# Reading a Lectin-Domain Surface Through Its Binder

An arginine stands out on this target: a positive charge on a strand, with two phenylalanines close at hand. A partner must satisfy that charge and cover the greasy surface beside it. The target is the bulb-type lectin domain-containing protein from Dictyostelium, and the binder is a small protein of 91 residues.

Target sequence: MTTDKLSDQCLQSNDNNNAKLISHNKRYEAVMQGDGNFVIYSLENTSSDKRHVVYETDTYHKGHGPYKFYSQNDGNLVIYDSKNNATWSSKTANVRTKRPGPYYCRLFDSGSLKAFDKNNEIMWSSPIDHNLGKL

Starting binder sequence: VSEEERRLEELIEENREFVREQSASGKVITLEEHPAFAQTRKDLEAAYPLLSEEEFRAFLETEEGRRVVIANFGDMIEEYERLLEEKRARR

Here is the predicted structure of the unmutated complex.
């Protein structure tokens, strides 16, 4: 498998080896941060010193760390705090959507994170990087 | 070549043709009027769930809206190519 996909697994804010997804082109990373925020950054491949926020869940300081960003086997994407309280959800659990599993999400070369059902149909998507193609 | 592989090849080419047309023309094609857009329309509606139909159509007429559509078609090409590669590797 690749470092850009998550299925029935989590990213962990307290595990430097398992805290992020990296897009195939390596220009984007999606990070489960220790401050409780889940953030997609552009790494600006032409300058290693710069990055900007493409998308965030805006969950900074909600709950108590460490945190997990879970791509669940019910199709939901969820941030859990250390007490297993959900601080954010994509609201795509299969009881709501009626979509068949298994499920996964992937970070794309556009900077968009997309969640998919068994038929590879999108259940949830973050926006693309609006600076894409402006060079 | 399985039927699934053939369908994936068709989806990839259909999406690539759309991207080429949009990149070259500058015209805005409504997603409802092009048969190849059904999935991309669903994807944009999921990404922008609070837009009215009028707001959505107006957004598509902007340069930003065109870039968003093209980028989402590109994401689906990328995903279909991965799926096709997986199918071929299992033969």
């Amino acid at each position: 498998m690749t470092t850009d996909k998550l299925s029935d697994q989590c990213l962990q804010s307290n595990d430097n080896n398992n805290a992020k997804l990296i897009s195939h082109n390596k220009r984007y990373e999606a990070v489960m941060q220790g401050d409780g925020n889940f953030v997609i950054y552009s790494l600006e491949n032409t300058s290693s010193d710069k990055r900007h926020v493409v998308y965030e869940t805006d969950t900074y300081h909600k709950g108590h760390g460490p945190y997990k960003f879970y791509s669940q086997n019910d199709g939901n994407l969820v941030i859990y705090d250390s007490k297993n309280n959900a601080t954010w959800s994509s609201k795509t659990a299969n009881v709501r959507t009626k979509r068949p599993g298994p499920y996964y999400c992937r970070l794309f070369d556009s900077g968009s994170l997309k969640a998919f059902d068994k038929n590879n149909e999108i259940m949830w998507s973050s926006p693309i990087d609006h600076n894409l193609g402006k060079l | 070549v399985s039927e699934e592989e053939r369908r994936l090849e068709e989806l990839i080419e259909e999406n690539r043709e759309f991207v080429r047309e949009q990149s070259a023309s500058g015209k805005v094609i409504t997603l409802e009027e092009h048969p190849a857009f059904a999935q991309t329309r669903k994807d944009l509606e999921a990404a922008y769930p609070l837009l009215s139909e009028e707001e959505f159509r107006a957004f598509l007429e902007t340069e930003e809206g065109r870039r968003v559509v093209i980028a989402n078609f590109g994401d689906m090409i990328e995903e279909y190519e991965r799926l096709l590669e997986e199918k071929r590797a299992r033969r």

The arginine is Arg106, and its neighbours include Phe108, Phe116 and the positively charged Lys114. Loops carrying Ile122, Ile128 and His130 complete the site. Most of the binder's contacts come from its helix 4, with Asp43 on helix 2 reaching Ile122. Every structure and every outcome here is computed by a prediction model; nobody has measured binding.

Each step applies two substitutions to the parent, the best design so far. A pair is carried forward only if it is predicted to improve on that parent.

## Helix 4 across the strands

What happens if helix 4 changes at two neighbouring places, with E78G and R82D? In the parent, the binder's Glu78 lies near the target's Asp4 and Asp109, all negative. Arg82 forms a salt bridge with Asp4 and rests against Arg106, despite their like charges. The modelled interaction gets weaker, so the parent stays. Gly78 makes no steady contact, while Asp82 forms a salt bridge with Arg106. Perhaps the short Asp82 gives up useful packing that the longer arginine supplied.

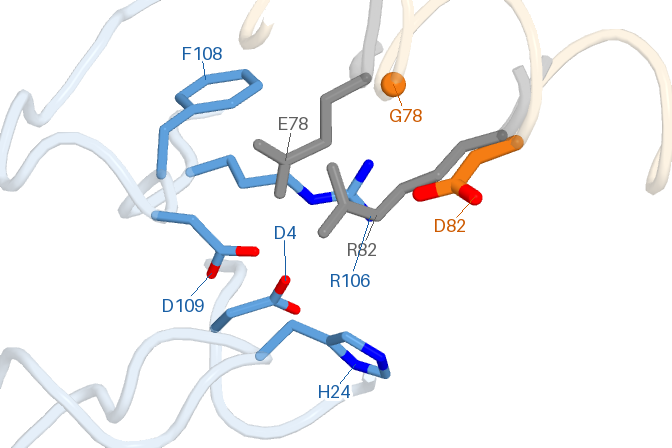
Close-up of E78G and R82D near the target's Asp4, Arg106 and Asp109, with the old side chains gray, the new ones orange and the target's residues blue. Only one of the repeated predictions is pictured each time, with dashes for its possible hydrogen bonds; only those that persist from model to model count as bonds in the text.

Could the same helix do without a greasy side chain? The next step combines R67V with M76S. Arg67 sits against the target's Lys134, a like charge, and Met76 covers Phe116 and Ile122. The pair is expected to hurt binding badly, and the parent is kept. The model no longer places the binder with confidence, so there are no new contacts to read. A likely reason is that small, polar Ser76 cannot replace methionine's cover over the target's greasy residues.

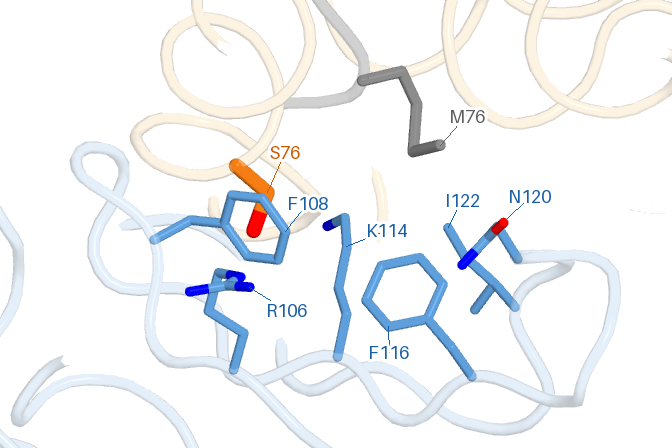
Close-up of M76S, laid onto the earlier design's pose, near the target's Phe116 and Ile122.

Would more bulk and less charge serve better beside Lys114? Here D75Y is paired with E78I. Asp75 pairs its charge with Lys114, hydrogen-bonds to Ser110 and touches Phe108; Glu78 still sits near Asp4 and Asp109. The result is expected to be a much weaker binder, and neither substitution is kept. Again no dependable pose emerges. Losing the negative charge that answers Lys114 is a plausible cause, though the two changes cannot be separated.

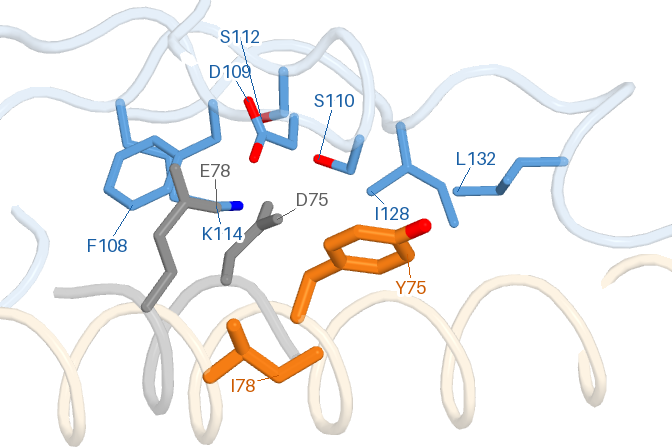
Close-up of D75Y and E78I near the target's Phe108, Asp109, Ser110 and Lys114.

Now consider N72I with E79D. Is a greasy side chain welcome at 72, and is a shorter acid enough at 79? Asn72 hydrogen-bonds to Lys114. Glu79 has a salt bridge with Arg106, a hydrogen bond to Tyr104, and packing that extends to Phe108 and Phe116. The modelled interaction gets far weaker, leaving the parent unchanged. The prediction offers no reliable arrangement of the new side chains. One possible factor is that isoleucine's side chain cannot form the hydrogen bond asparagine makes with Lys114.

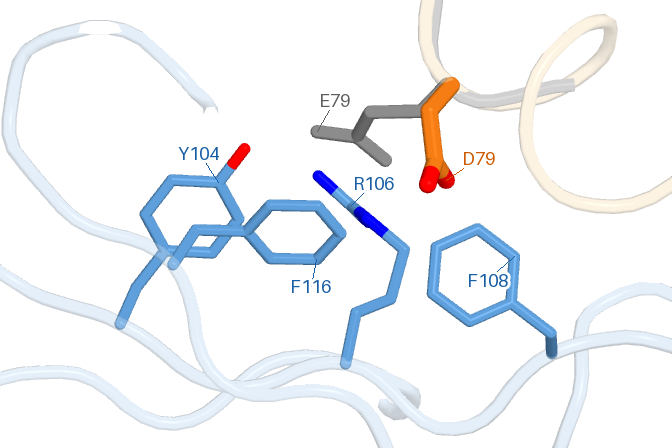
Close-up of E79D, laid onto the earlier design's pose, near the target's Tyr104, Arg106, Phe108 and Phe116.

What if one acid reverses its charge while another merely grows longer? E64R and D75E test this together. Glu64 touches and hydrogen-bonds His130, while Asp75 holds its place between Ser110 and Lys114. This pair is expected to be a weaker binder, so the parent stands. Yet Arg64 gains a salt bridge with Asp129, and Glu75 keeps its salt bridge with Lys114 and adds a hydrogen bond to Ser112. Elsewhere, Glu78 and Arg82 gain contacts with Asp109 and His24, and Ala71 loses Ile128. The contact list alone does not explain the decline.

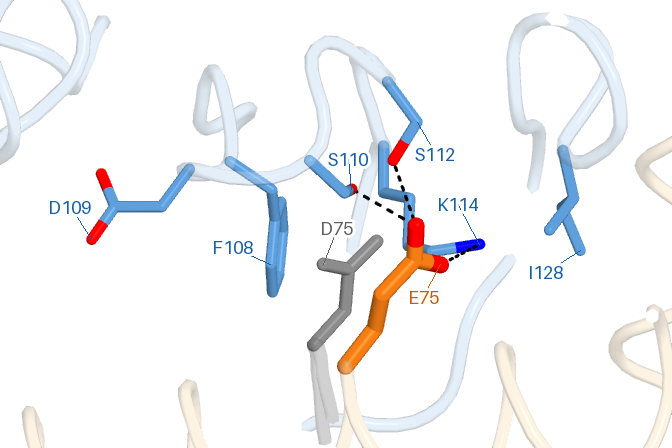
Close-up of D75E near the target's Phe108, Ser110, Ser112 and Lys114.

Can the interface tolerate a reversed charge at 75, if 79 also loses its charge? The substitutions are D75K and E79Q. Asp75 and Glu79 are the acids facing Lys114 and Arg106 respectively. Predicted binding falls sharply, and both acids remain in the parent. No trustworthy pose is available for the pair. Lys75 would bring a positive charge towards Lys114, so repulsion is a reasonable suspicion.

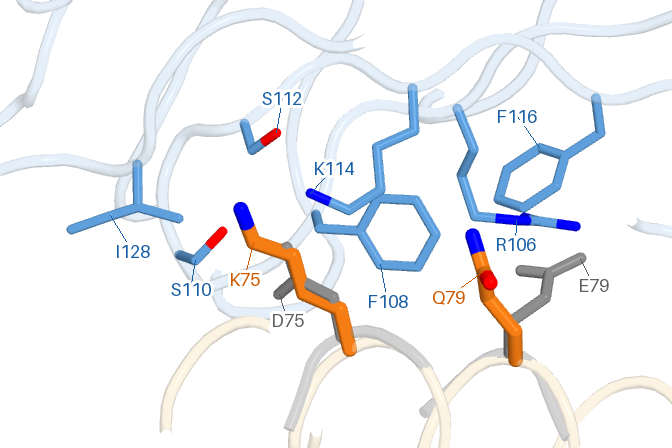
Close-up of D75K and E79Q, laid onto the earlier design's pose, near the target's Arg106, Phe108, Lys114 and Phe116.

## Helix 2 at Ile122, with helix 4 alongside

Does one extra carbon matter on helix 2? This step joins D43E to F56L on helix 3. Asp43 rests against the target's Ile122, whereas Phe56 has no steady contact with the target. The modelled interaction is essentially unchanged, and the parent carries on as it was. Glu43 still lies against Ile122, and Leu56 still touches nothing on the target. The preserved contact fits the flat result.

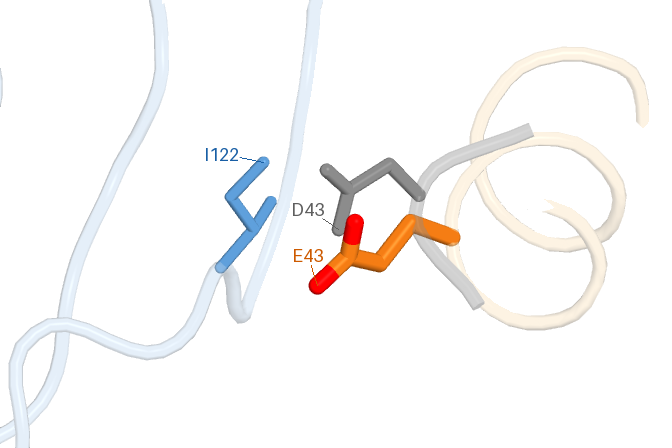
Close-up of D43E near the target's Ile122.

How much is lost if two side chains on helix 4 are trimmed, with V68S and E79A? Val68 covers Ile128, and Glu79 reaches Tyr104, Arg106, Phe108 and Phe116. Binding is expected to stay about level, so this pair is not adopted. Ser68 now only grazes Ile128, and Ala79 keeps just Phe108. Meanwhile Gln39 settles against Glu121, Glu78 hydrogen-bonds to the backbone of Asp109, and Glu86 forms a salt bridge with Lys5. These gains may offset the losses.

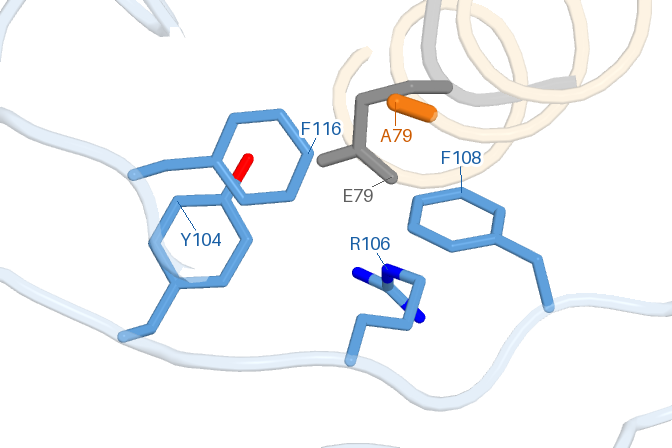
Close-up of E79A near the target's Tyr104, Arg106, Phe108 and Phe116.

What about returning to D75E, this time beside L8F on helix 1? Leu8 has no steady target contact; Asp75 has its salt bridge with Lys114 and hydrogen bond to Ser110. The pair is expected to hurt a great deal, and the parent remains. The model cannot settle on a pose. Glutamate keeps the charge of aspartate, so charge alone cannot explain the drop, and nothing here shows which substitution is responsible.

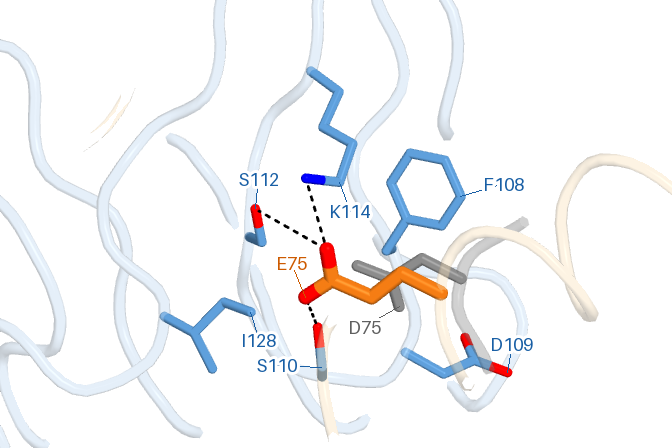
Close-up of D75E near the target's Phe108, Ser110, Ser112 and Lys114.

Does D75E fare differently beside D43E? Asp43 touches Ile122, and Asp75 still answers Lys114. The modelled interaction becomes much weaker, so neither glutamate enters the parent. Once more there is no confident placement. Because D43E was neutral alongside F56L, suspicion leans towards D75E. Perhaps the longer acid fits this spot less well, but the pair does not prove it.

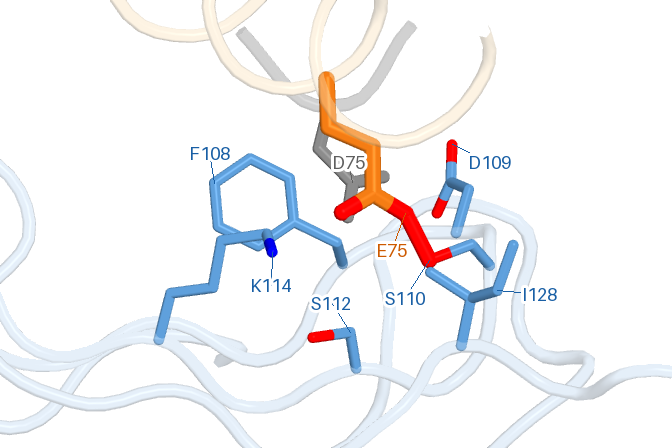
Close-up of D75E near the target's Ser110, Ser112, Lys114 and Ile128.

## The His130 loop and the Ile122 patch

E64R and E78G have each appeared before, with different partners. What happens when they come together? Glu64 hydrogen-bonds His130, and Glu78 lies near the like charges of Asp4 and Asp109. This time the design is expected to be a stronger binder, and both substitutions join the parent. Arg64 forms a salt bridge with Asp129, while Gly78 makes no steady contact. Tyr48 hydrogen-bonds to the backbone of Asp129 and, with Leu51, covers Leu132. Some contacts go: Asp75 no longer packs against Lys114, and Arg82 loses its salt bridge with Asp4. The likely benefit is a better charge match, though the pair shares the credit.

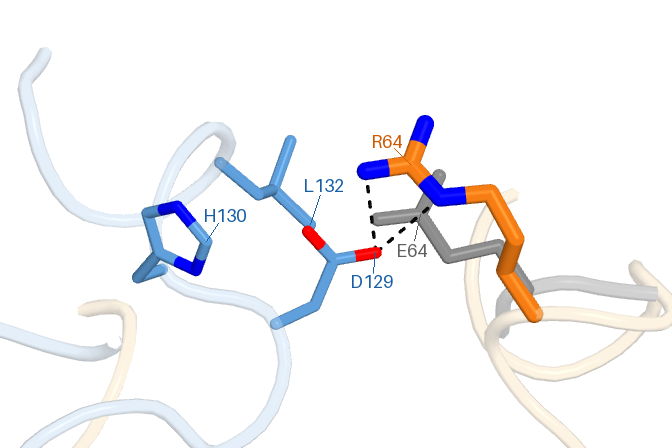
Close-up of E64R near the target's Asp129, His130 and Leu132.

From this new parent, can helix 2 do more at Ile122? The candidates are D43N and A46L. Asp43 already touches Ile122, but Ala46 makes no steady contact. The modelled interaction gets stronger again, and both changes are carried forward. The binder's pose shifts. Asn43 keeps Ile122, Leu46 covers Ile122 and Met123, and Lys42 also reaches Ile122. Arg64 now packs against His130 and Asn72 against Ile128, while Tyr48 and Leu51 leave Leu132. Leucine's larger greasy surface probably helps, although its share cannot be separated from that of Asn43.

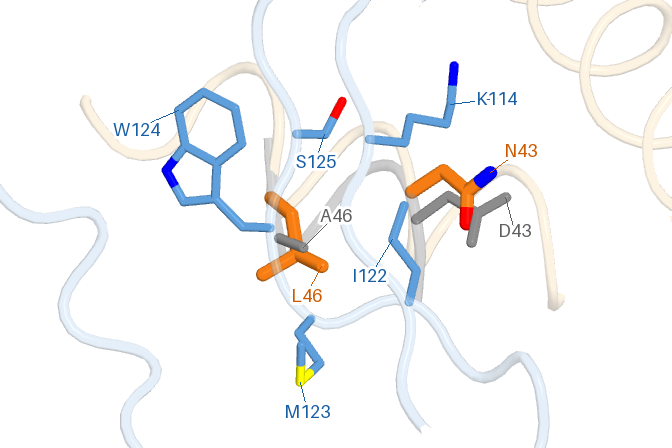
Close-up of D43N and A46L near the target's Ile122, Met123 and Trp124.

## The Arg106 end of helix 4

With Glu79 facing Arg106 and Tyr104, would an aromatic ring do as well? The step pairs E79H with L83R. In the parent, Glu79 also touches Phe108, and Leu83 sits on Asn120. Predicted binding hardly moves, so the parent is retained. His79 lies against Phe108 and Phe116, and Arg83 still covers Asn120. Glu86 picks up a salt bridge with Arg106, while Arg64 leaves His130. The new acid partner for Arg106 may compensate for losing Glu79.

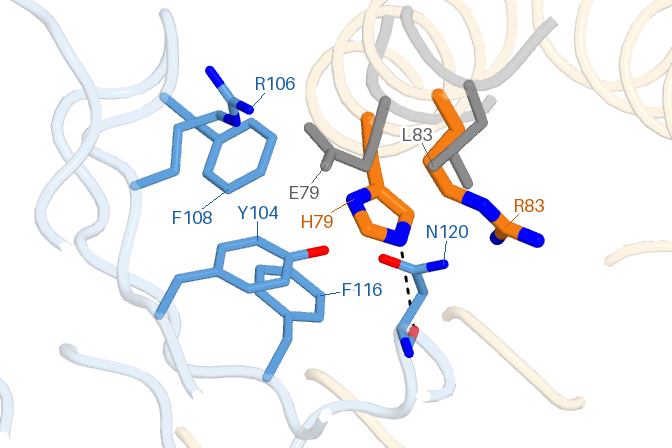
Close-up of E79H and L83R near the target's Arg106, Phe108, Phe116 and Asn120.

Could the bare position 78 be put to use, with G78Q, while R82Y removes a positive charge beside Arg106? Gly78 contacts nothing steadily, and Arg82 packs against Arg106. The outcome is a near tie, and the parent keeps Gly78 and Arg82. Gln78 touches Phe108 and hydrogen-bonds to the backbone of Asp109. Tyr82 hydrogen-bonds to Asp4 and still rests on Arg106. More contacts do not translate into a stronger prediction here, and the contacts do not say why.

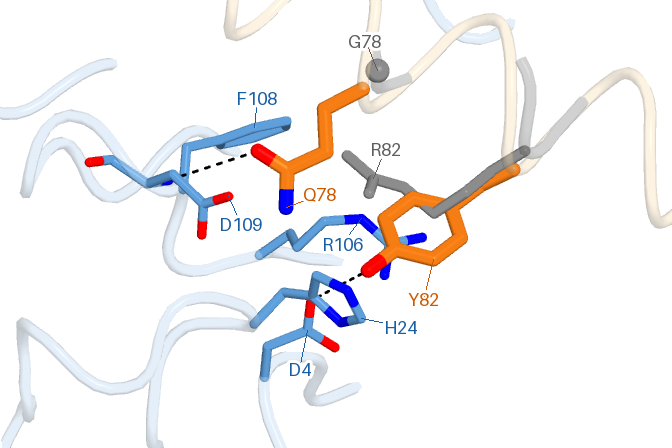
Close-up of G78Q and R82Y near the target's Asp4, Arg106, Phe108 and Asp109.

## The Pro127 loop and neighbouring positions

How particular is the loop position Tyr48? Y48H tests it, together with V68I on helix 4. Tyr48 rests on Pro127 and hydrogen-bonds to the backbone of Ile128; Val68 covers Ile128 and His130. The pair is expected to be a far weaker binder, and the parent keeps both original residues. His48 touches Pro127 and Leu132, Ile68 meets Ile128 and Asp129, and Phe59 gains Leu132. Arg64, however, loses His130. The missing hydrogen bond from position 48 may contribute.

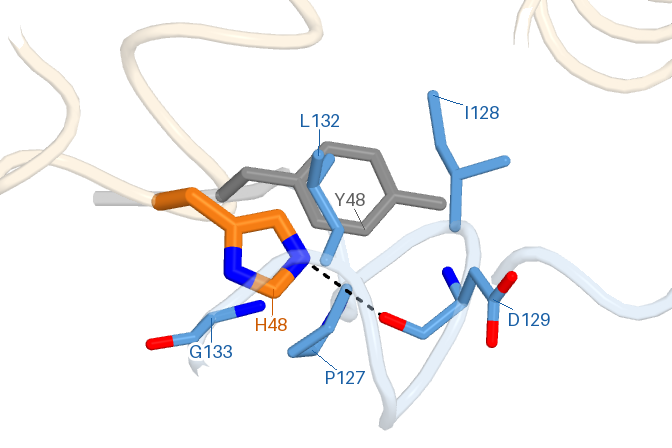
Close-up of Y48H near the target's Pro127, Ile128 and Leu132.

What does E79H do beside a quieter change, E55Q on helix 3? Glu55 has no steady target contact, while Glu79 bridges to Arg106 and hydrogen-bonds to Tyr104. The modelled interaction stays much the same, and the parent is not replaced. Gln55 remains uninvolved. His79 packs against Tyr104, Phe108 and Phe116, and Arg82 regains a salt bridge with Asp4. Aromatic packing may make up for the lost charge pairing.

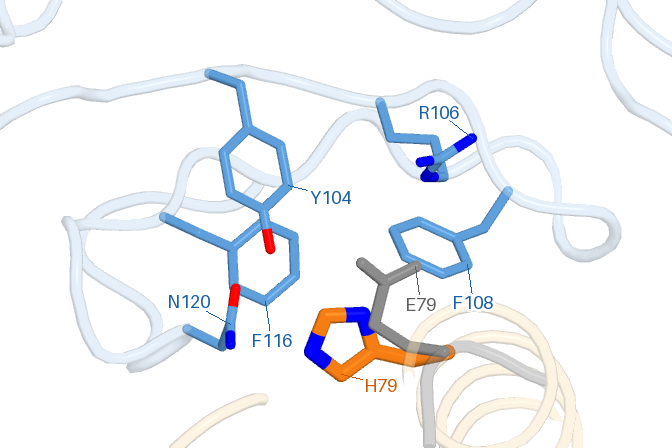
Close-up of E79H near the target's Tyr104, Arg106, Phe108 and Phe116.

Might G78Q and E79H complement each other? Gly78 is idle, and Glu79 again serves Arg106 and Tyr104. No real change in binding is expected, and the parent holds. Gln78 meets Phe108 and Asp109, with a hydrogen bond to the latter's backbone. His79 touches Phe108 and Phe116 and hydrogen-bonds to the backbone of Asn120; Arg82 bridges to Asp4. As before, gains and losses seem to balance.

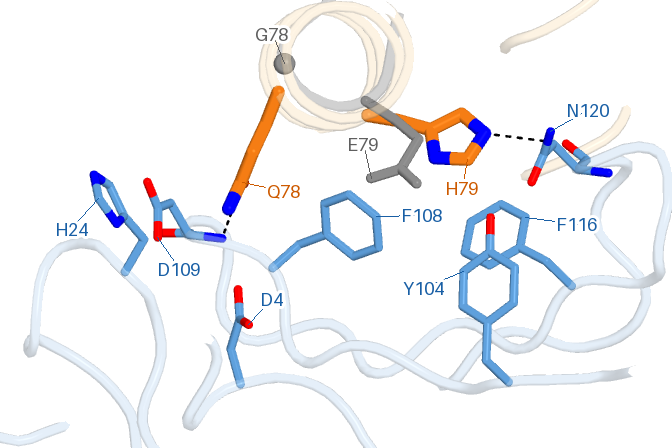
Close-up of G78Q and E79H near the target's Phe108, Asp109, Phe116 and Asn120.

Is there room for larger side chains where two alanines sit? A47V on helix 2 is tried with A71E on helix 4. Ala47 lightly brushes Ser125, Ser126 and Pro127, and Ala71 is equally light against Ser110, Ile128 and Leu132. The modelled interaction weakens greatly, and both alanines stay. Val47 packs on Ser125 and Pro127, and Glu71 on Ile128. Tyr48 moves to Leu132, losing its hydrogen bond to Ile128's backbone, and Asp75 loses its bond to Ser110's backbone. Arg64 trades His130 for Asp129. A charged Glu71 against greasy Ile128 is a poor match, which may be part of the cause.

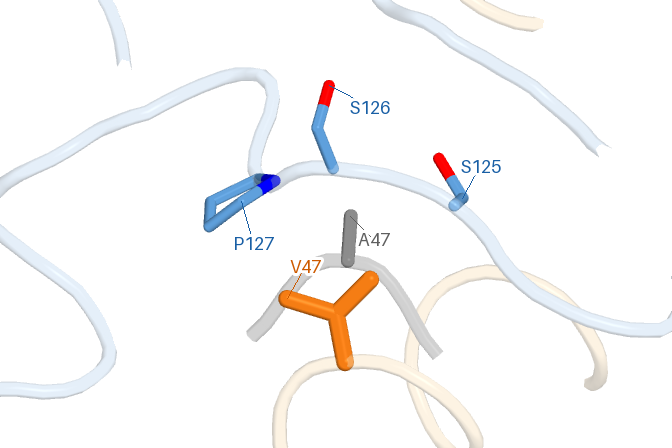
Close-up of A47V near the target's Ser125, Ser126 and Pro127.

## The whole interface

The best design overall is the parent carrying E64R, E78G, D43N and A46L. It is expected to be a far stronger binder than the starting design, and its modelled interface is confident.

Final binder sequence: VSEEERRLEELIEENREFVREQSASGKVITLEEHPAFAQTRKNLELAYPLLSEEEFRAFLETERGRRVVIANFGDMIGEYERLLEEKRARR

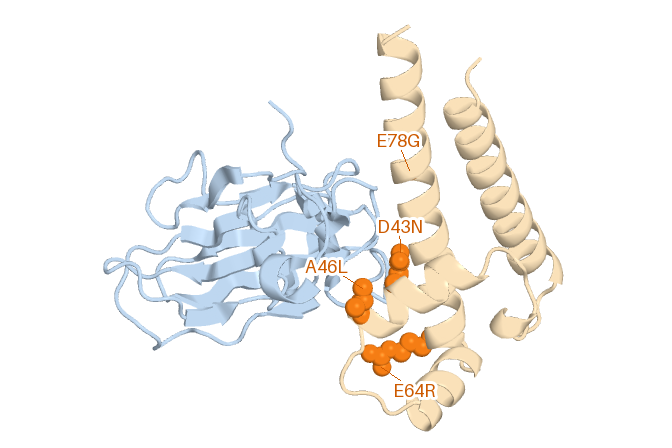
The whole final complex, with the target pale blue, the binder pale orange and the side chains that differ from the start shown as orange spheres.

What, then, does this target want from a binder? The predictions favor a short acid at 75, where Asp75 meets Lys114 and Ser110. Tyrosine, lysine and glutamate there all appeared in weakened pairs, although none was tested alone. Near Ile122, they favor greasy cover: Leu46 arrives in a successful pair, and Met76 is best left in place. Position 43 is more forgiving, since aspartate, glutamate and asparagine can all touch Ile122.

Around the His130 loop, the predictions favor a positive Arg64, able to meet His130 or Asp129, and Tyr48 with its hydrogen bond to the Ile128 backbone. Asn72 is worth keeping for Lys114. Val68 suits Ile128, but its exact value is unclear: serine came in a neutral pair and isoleucine in a poor one.

At the distinctive Arg106, Glu79 makes an appealing salt bridge, yet alanine and histidine hold level in their pairs, so that contact looks useful rather than essential. Position 82 accepts arginine or tyrosine, while aspartate came in a weakened pair. At 78, glycine avoids crowding acids near Asp4 and Asp109, and glutamine adds contacts without a predicted gain.

The main things to avoid are a positive charge facing Lys114, a small polar residue in place of Met76, and added bulk or charge at Ala47 and Ala71. Because substitutions came in pairs, these remain leanings to test one change at a time.